# A nanobody against a ribonuclease R winged-helix protein

The starting design was a 113-residue nanobody that sat against its target, a ribonuclease R winged-helix domain-containing protein, mainly through CDR2 and the neighbouring framework. All structures and effects here come from a predictive model, and real binding may differ.

Target sequence: MGFKELLKEDQRLVILRSLHDMTGYEANESILDSCLDTYGHNISRDAVRTHLAWLEEQGFIEIRSVLDCQVAKLTGRGEDVATGQAVVPGVKRPRA

Starting nanobody: QVQLQESGGGLVQAGGSLRLSCAASGNISPLAPMGWYRQAPGKEREFVAAIFFQDDTEYADSVKGRFTISRDNAKNTVYLQMNSLKPEDTAVYYCASDGDRYWGQGTQVTVSS

Modelled complex:
Amino acid sequence: MGFKELLKEDQRLVILRSLHDMTGYEANESILDSCLDTYGHNISRDAVRTHLAWLEEQGFIEIRSVLDCQVAKLTGRGEDVATGQAVVPGVKRPRA
Amino acid sequence: QVQLQESGGGLVQAGGSLRLSCAASGNISPLAPMGWYRQAPGKEREFVAAIFFQDDTEYADSVKGRFTISRDNAKNTVYLQMNSLKPEDTAVYYCASDGDRYWGQGTQVTVSS
């Protein structure tokens, strides 16, 4: 696995862990973009939306739209991945 | 806008050690993921190691247990400690940031048998 692939998998982990830390386990895409920045990931809003679509397809989050802004909410399966209780291809394993 | 400068390469006997350094400057966060690639003559560039937020590290299978990546955020510098070197480790080693978005010019490592 190369650095570029690891980078994307880490970005997905940051999104899931950020949601896990939020009240109600949800956040809008702008907040998630900011969370990624604090972990050293400076990516576009389109890249965030691409990750959210992928995570929803896997069943790790649910997405709703509010005034053209996506809101993501962590699922129970997504919580297992965020905490490392489940390890799945496409999401980096959380640090112990 | 981001400048990466590798150093520490050289000639070493098999079984020996080298420590590579990569100094980063310019508009780059000290939290940005950093890594090392290498390229032997006539071969494709391959991943060696990467370091993420809070020193979370990843390694290629071929170097696990022999190489250690680390960084000093105060100096904005990433290190690759290479132990138990083999002739197969001979390559130009490149520092990279944000996956493969930014690259250094490389440093030659030659391991003699």

Residues are numbered sequentially along each chain, not by an antibody scheme. The nanobody's Pro33, Tyr37, Phe47, Ala50 and Phe52 gathered around the target's Phe3, which forms a hydrophobic helical patch with Leu6 and Leu7. Nearby, the nanobody's Phe53 rested against target Tyr39. Its Asp56 and Glu58 formed salt bridges with Lys92 in a basic target loop, although Asp56 also lay close to the target's like-charged Asp10.

## Step 1: D98Q, G99L, D100G

Together, these CDR3 mutations were expected to reduce affinity sharply. The original residues had only grazed the target's Phe3, Lys4 and Leu7, yet the variant could not be placed reliably. Such light contacts do not explain the loss, though moving a glycine and removing two charges may have reshaped the loop. The starting design remained the current lead.

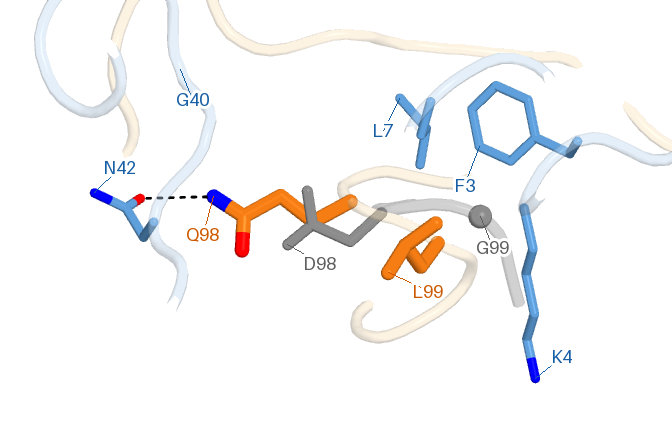
G99L and D98Q near the target's Phe3, Lys4 and Leu7, with old side chains in gray, new ones in orange and target residues in blue. These views use one predicted model apiece and draw its polar contacts as dashes; a bond that most other predictions lack is treated as absent in the text.

## Step 2: L31R

L31R, in CDR1, made the nanobody more likely to bind, by the model. Leu31 had merely brushed target residues Thr38 to Gly40, whereas Arg31 hydrogen-bonded to the backbone of Thr38. A long hydrogen-bond donor plausibly suits this spot, where a helix ends and leaves carbonyls exposed. The variant became the current lead.

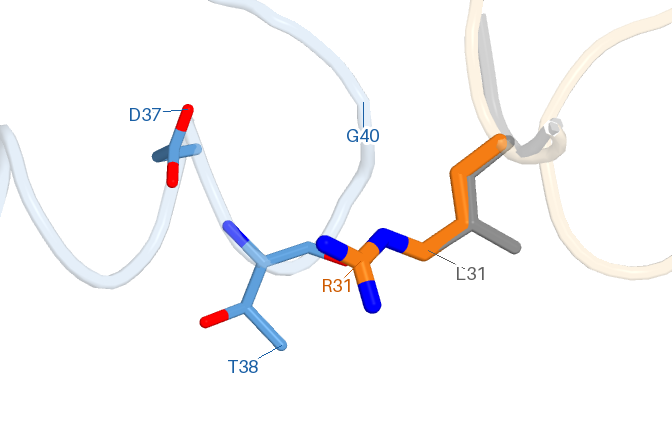
L31R beside the target's Asp37, Thr38 and Gly40.

## Step 3: F53I, E58L, D98N

With F53I and E58L in CDR2 and D98N in CDR3, predicted affinity fell steeply. Phe53 had lain against target Tyr39, Glu58 had met Leu6 and paired with Lys92, and Asp98 had been peripheral. No dependable complex emerged. Losing the ring or the salt bridge could account for that, but the mutations were not separated, and none was kept.

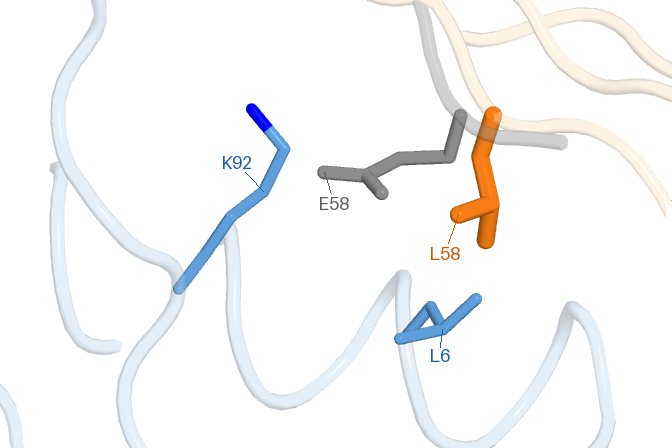
E58L with the target's Leu6 and Lys92.

## Step 4: P33R

The single CDR1 mutation P33R left the nanobody far less likely to bind, by the model. Pro33 had nestled against the target's Phe3 and Leu7, and with arginine there the binding mode became uncertain. A long, charged side chain probably fits poorly against this hydrophobic patch, and proline may also have braced the loop. Pro33 stayed.

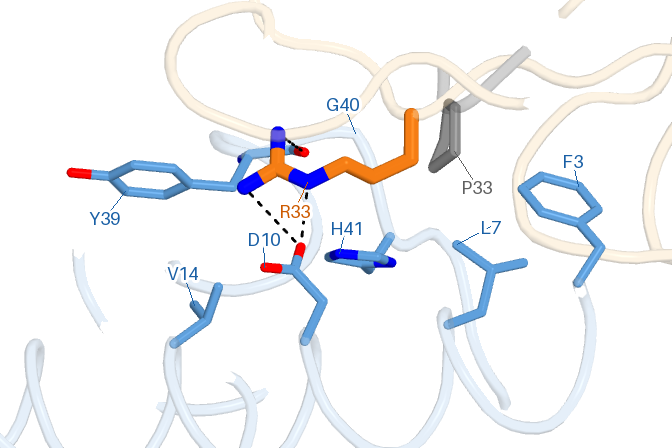
P33R among the target's Phe3, Leu7, Tyr39 and Gly40.

## Step 5: D56E

Lengthening this CDR2 acid with D56E was expected to reduce affinity. Asp56 had formed salt bridges with the target's Lys92 and Arg95. Glu56 paired with Lys92 and Arg17 instead, still lying against Arg95 and still close to Asp10. The nanobody's Tyr37 even gained a hydrogen bond to the backbone of target Phe3, so the contacts offer no clear reason for the decline. The current lead was unchanged.

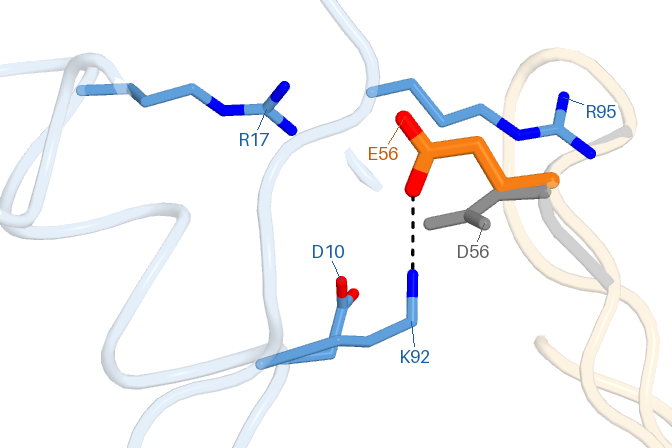
D56E with the target's Asp10, Arg17, Lys92 and Arg95.

## Step 6: G35D, F52E, S97A

The model rated binding much less likely after G35D in CDR1, F52E in CDR2 and S97A in CDR3. Gly35 and Ser97 had sat at the edge of target Phe3, while Phe52 had spanned Phe3, Leu6, Leu7, Asp10 and Lys92. The variant found no convincing position. Placing acids beside a hydrophobic patch and Asp10 is a plausible cause, though no single mutation can be blamed. All three were dropped.

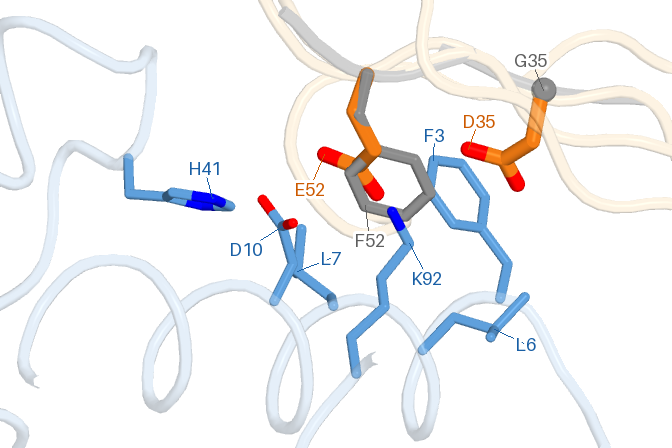
F52E and G35D, laid onto the earlier design's pose, near the target's Phe3, Leu6, Leu7 and Asp10.

## Step 7: F52L, Q54E, S97H

F52L and Q54E in CDR2, with S97H in CDR3, were expected to enhance affinity. Leu52 touched the target's Asp10 and Lys92 but gave up the phenylalanine's reach to the hydrophobic patch. Gln54 had no persistent partner in the current lead, whereas Glu54 formed a salt bridge with target Arg17. His97 only skimmed Gly40.

The neighbours shifted too. The nanobody's Phe53 gained a backbone hydrogen bond to target Asp10, Asp56 no longer crowded that acid, and Arg31 traded its bond to Thr38 for contact with Tyr39. CDR2 may have settled into a better fit, but the credit belongs to the set, which was carried forward whole.

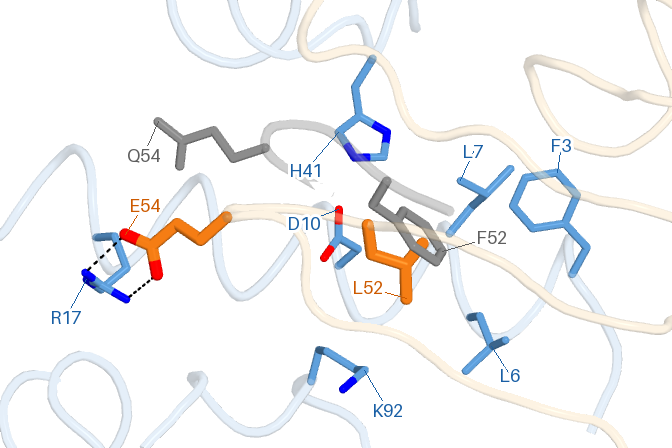
F52L and Q54E with the target's Phe3, Asp10, Arg17 and Lys92.

## Step 8: E54Q, D56N, E58D

Three conservative CDR2 mutations, E54Q, D56N and E58D, made binding more likely again, by the model. The restored Gln54 held target Arg17 through a hydrogen bond in place of the salt bridge. Asn56 left the aspartate's contacts with Lys92 and Arg95 and hydrogen-bonded to the backbone of Arg93. The shorter Asp58 preserved both the Leu6 contact and the Lys92 salt bridge.

The nanobody thus shed negative charge beside a basic surface and still fared better, suggesting that well-placed hydrogen bonds mattered more than overall charge complementarity. This variant became the current lead.

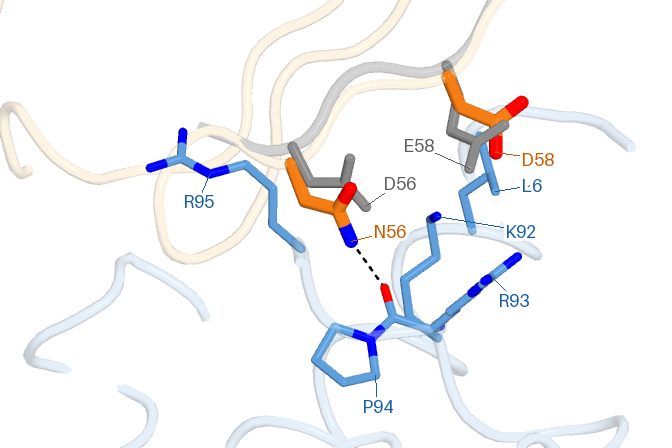
D56N and E58D with the target's Leu6, Lys92, Arg93 and Arg95.

## Step 9: L52I, N56Q, G99Y

A large drop in expected affinity followed L52I and N56Q in CDR2 and G99Y in CDR3. Leu52 had lain against target Asp10 and Lys92, Asn56 had bonded to Arg93, and Gly99 had been just within reach of Phe3, Lys4 and Leu7. The model could not dock the variant with any certainty. Altered CDR2 geometry or the bulk of tyrosine might be responsible, and the set was discarded.

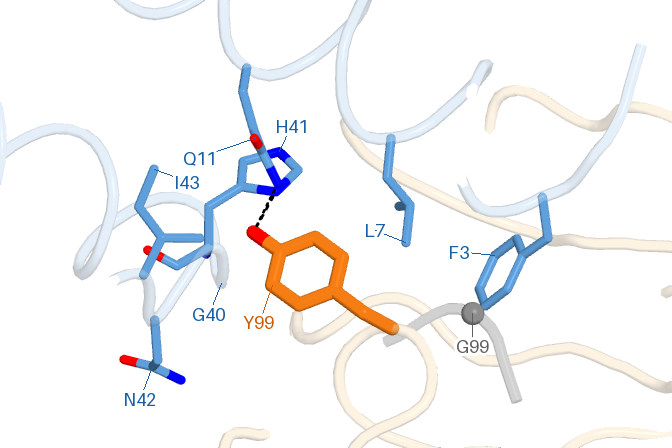
G99Y near the target's Phe3, Leu7, Gln11 and His41.

## Step 10: L52N, D55Q, N56W

This CDR2 combination was far less likely to bind, by the model. It made position 52 polar, replaced an Asp55 that scarcely reached target Arg95, and put a bulky indole where Asn56 had bonded to the Arg93 backbone. With no trustworthy structure for the complex, the cause remained open. The current lead stood.

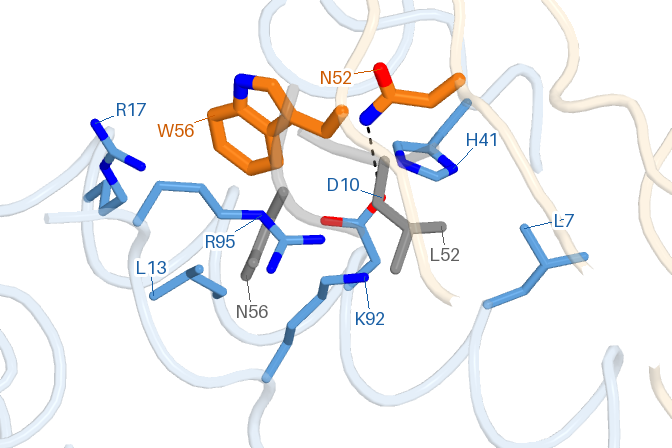
N56W and L52N near the target's Asp10, Arg17, Lys92 and Arg95.

## Step 11: R31I, L52M, N56D

R31I in CDR1, with L52M and N56D in CDR2, was expected to reduce affinity greatly. Ile31 touched target Gly40 instead of Tyr39, and Met52 turned from Asp10 and Lys92 toward Leu6 and Leu7. Asp56 exchanged the Arg93 hydrogen bond for salt bridges with Lys92 and Arg95, and came close to Asp10.

The nanobody also lost backbone-mediated hydrogen bonds from Ser29 to target Thr38 and from Phe53 to Asp10. The new salt bridges and hydrophobic contacts apparently did not compensate, and nothing was retained.

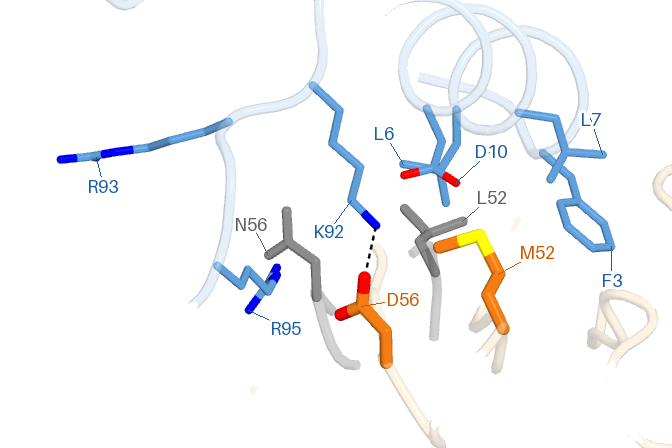
L52M and N56D with the target's Leu6, Leu7, Asp10, Lys92 and Arg95.

## Step 12: D58F

On its own, D58F in CDR2 made binding much less likely in the model. Phe58 still met target Leu6 but lost the aspartate's contact and salt bridge with Lys92. The hydrogen bond from the nanobody's Gln54 to Arg17 disappeared as well. Since both glutamate and aspartate had paired with Lys92, an acid seems to be what this position needs. Asp58 was kept.

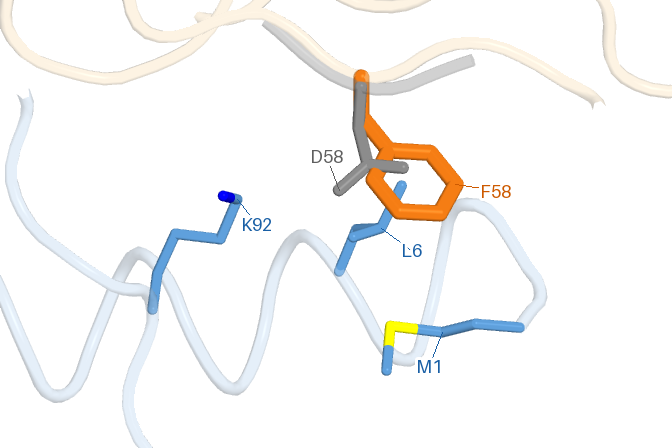
D58F beside the target's Met1, Leu6 and Lys92.

## Step 13: R31L, Q54L, N56G

Expected affinity declined with R31L in CDR1 and Q54L and N56G in CDR2. Leu31 maintained the contact with target Tyr39, but Leu54 and Gly56 made only glancing contacts, and the hydrogen bonds to Arg17 and Arg93 were gone. Removing the amides probably explains the decline, although the reversion at 31 may have contributed. The current lead was retained.

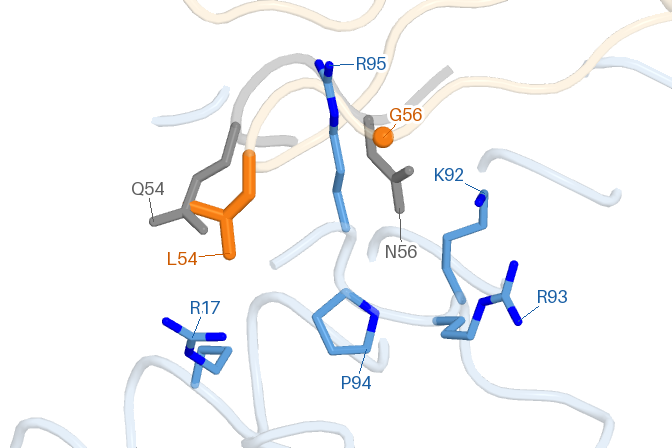
N56G and Q54L with the target's Arg17, Arg93 and Arg95.

## Step 14: N56D

Reverting this CDR2 position alone, N56D, was expected to reduce affinity markedly. Asp56 formed a salt bridge with target Lys92 and leaned on Arg95, and the nanobody's Pro33 regained contact with Phe3, but the bond to the Arg93 backbone was lost.

The two side chains are nearly the same size, so the comparison points to chemistry. An amide can donate a hydrogen bond to a backbone carbonyl, which a carboxylate cannot, and that bond may be worth more than another charge pair with Lys92. Asn56 stayed.

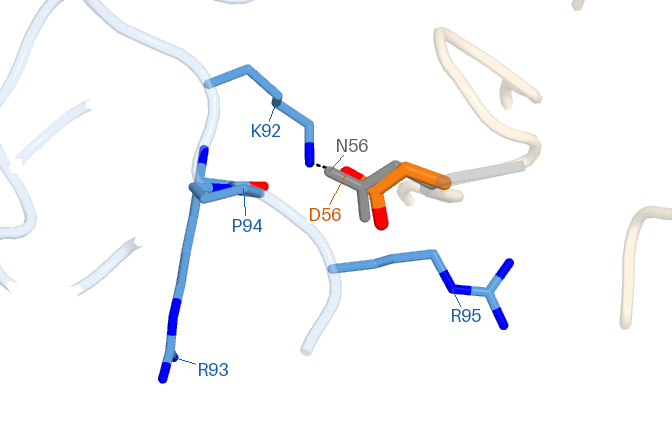
N56D against the target's Lys92, Arg93, Pro94 and Arg95.

## Step 15: R31G, D55N, N56E

By the model, R31G in CDR1 plus D55N and N56E in CDR2 made the nanobody considerably less likely to bind. Gly31 lost target Tyr39, and Asn55 lost the faint contact with Arg95. Glu56 paired with Lys92 near Asp10 and gave up the Arg93 bond, while the nanobody's Ser29 let go of Thr38. The result was consistent with an acid at 56 being inferior to asparagine, though the weakened CDR1 contacts could also matter. These mutations were not adopted.

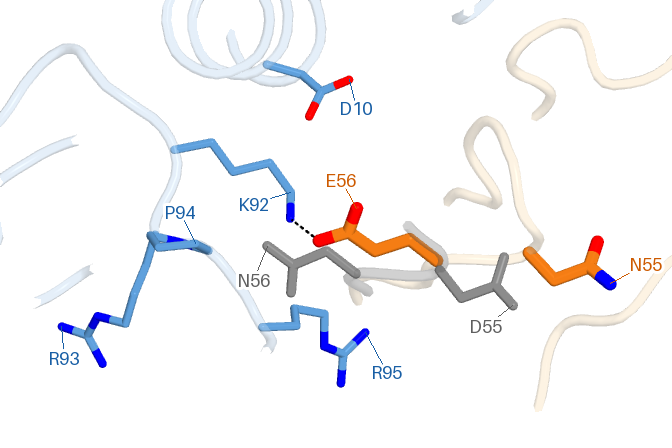
N56E and D55N near the target's Asp10, Lys92, Arg93 and Arg95.

## Step 16: S29A

S29A, in CDR1, left expected affinity essentially unchanged. Ser29 had hydrogen-bonded to the backbone of target Thr38, whereas Ala29 lay loosely beside Asp37 to Gly40. The bond from the nanobody's Gln54 to Arg17 also lapsed. Neither bond appeared indispensable, but with no gain the current lead kept its serine.

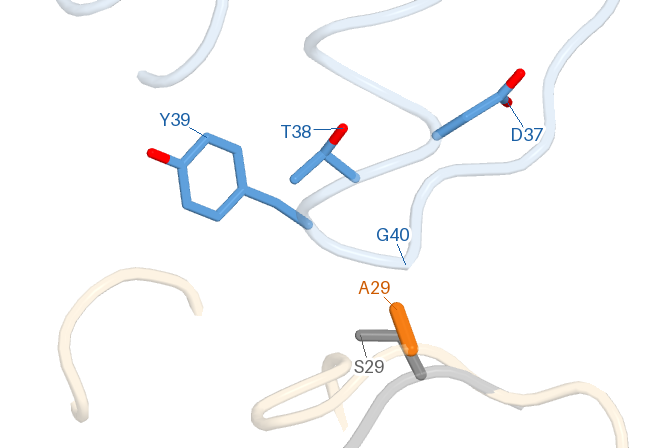
S29A beside the target's Asp37, Thr38, Tyr39 and Gly40.

## The final design

The best design was the one from step 8, carrying L31R, F52L, D56N, E58D and S97H, with position 54 back at glutamine. Its interface was confidently predicted, and by the model it was far more likely to bind than the starting nanobody.

Final nanobody: QVQLQESGGGLVQAGGSLRLSCAASGNISPRAPMGWYRQAPGKEREFVAAILFQDNTDYADSVKGRFTISRDNAKNTVYLQMNSLKPEDTAVYYCAHDGDRYWGQGTQVTVSS

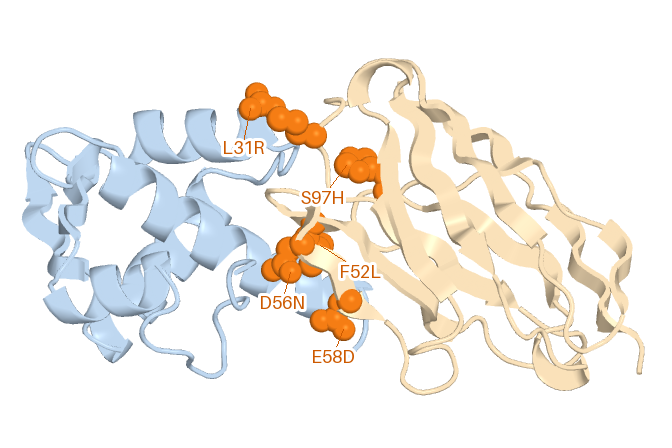
The final complex, with the target in pale blue, the nanobody in pale orange and side chains that differ from the start as orange spheres.

## What this target wants

The predictions favored a nonpolar face over the target's Phe3, Leu6 and Leu7, supplied by the nanobody's Pro33, Tyr37, Phe47 and Ala50. Beside it, Leu52 lay against target Asp10 and Lys92, while the aromatic Phe53 covered Leu13, Val14, Arg17 and Tyr39 and hydrogen-bonded to Asp10 through its backbone.

At the target's basic loop, the clearest preferences were asparagine at nanobody position 56, reaching the Arg93 backbone, and an acid at 58, paired with Lys92. Around the rim, arginine at 31 beat leucine, a polar residue at 54 engaged target Arg17, and Asp100 formed a salt bridge with Lys4. The hydroxyl of Ser29 appeared optional.

The model disfavored arginine at 33, an aromatic ring in place of the acid at 58, and an acid in place of Asn56, even though that acid made a salt bridge. Acids near the hydrophobic patch and larger residues at Gly99 also call for caution, although they were only tried alongside other mutations.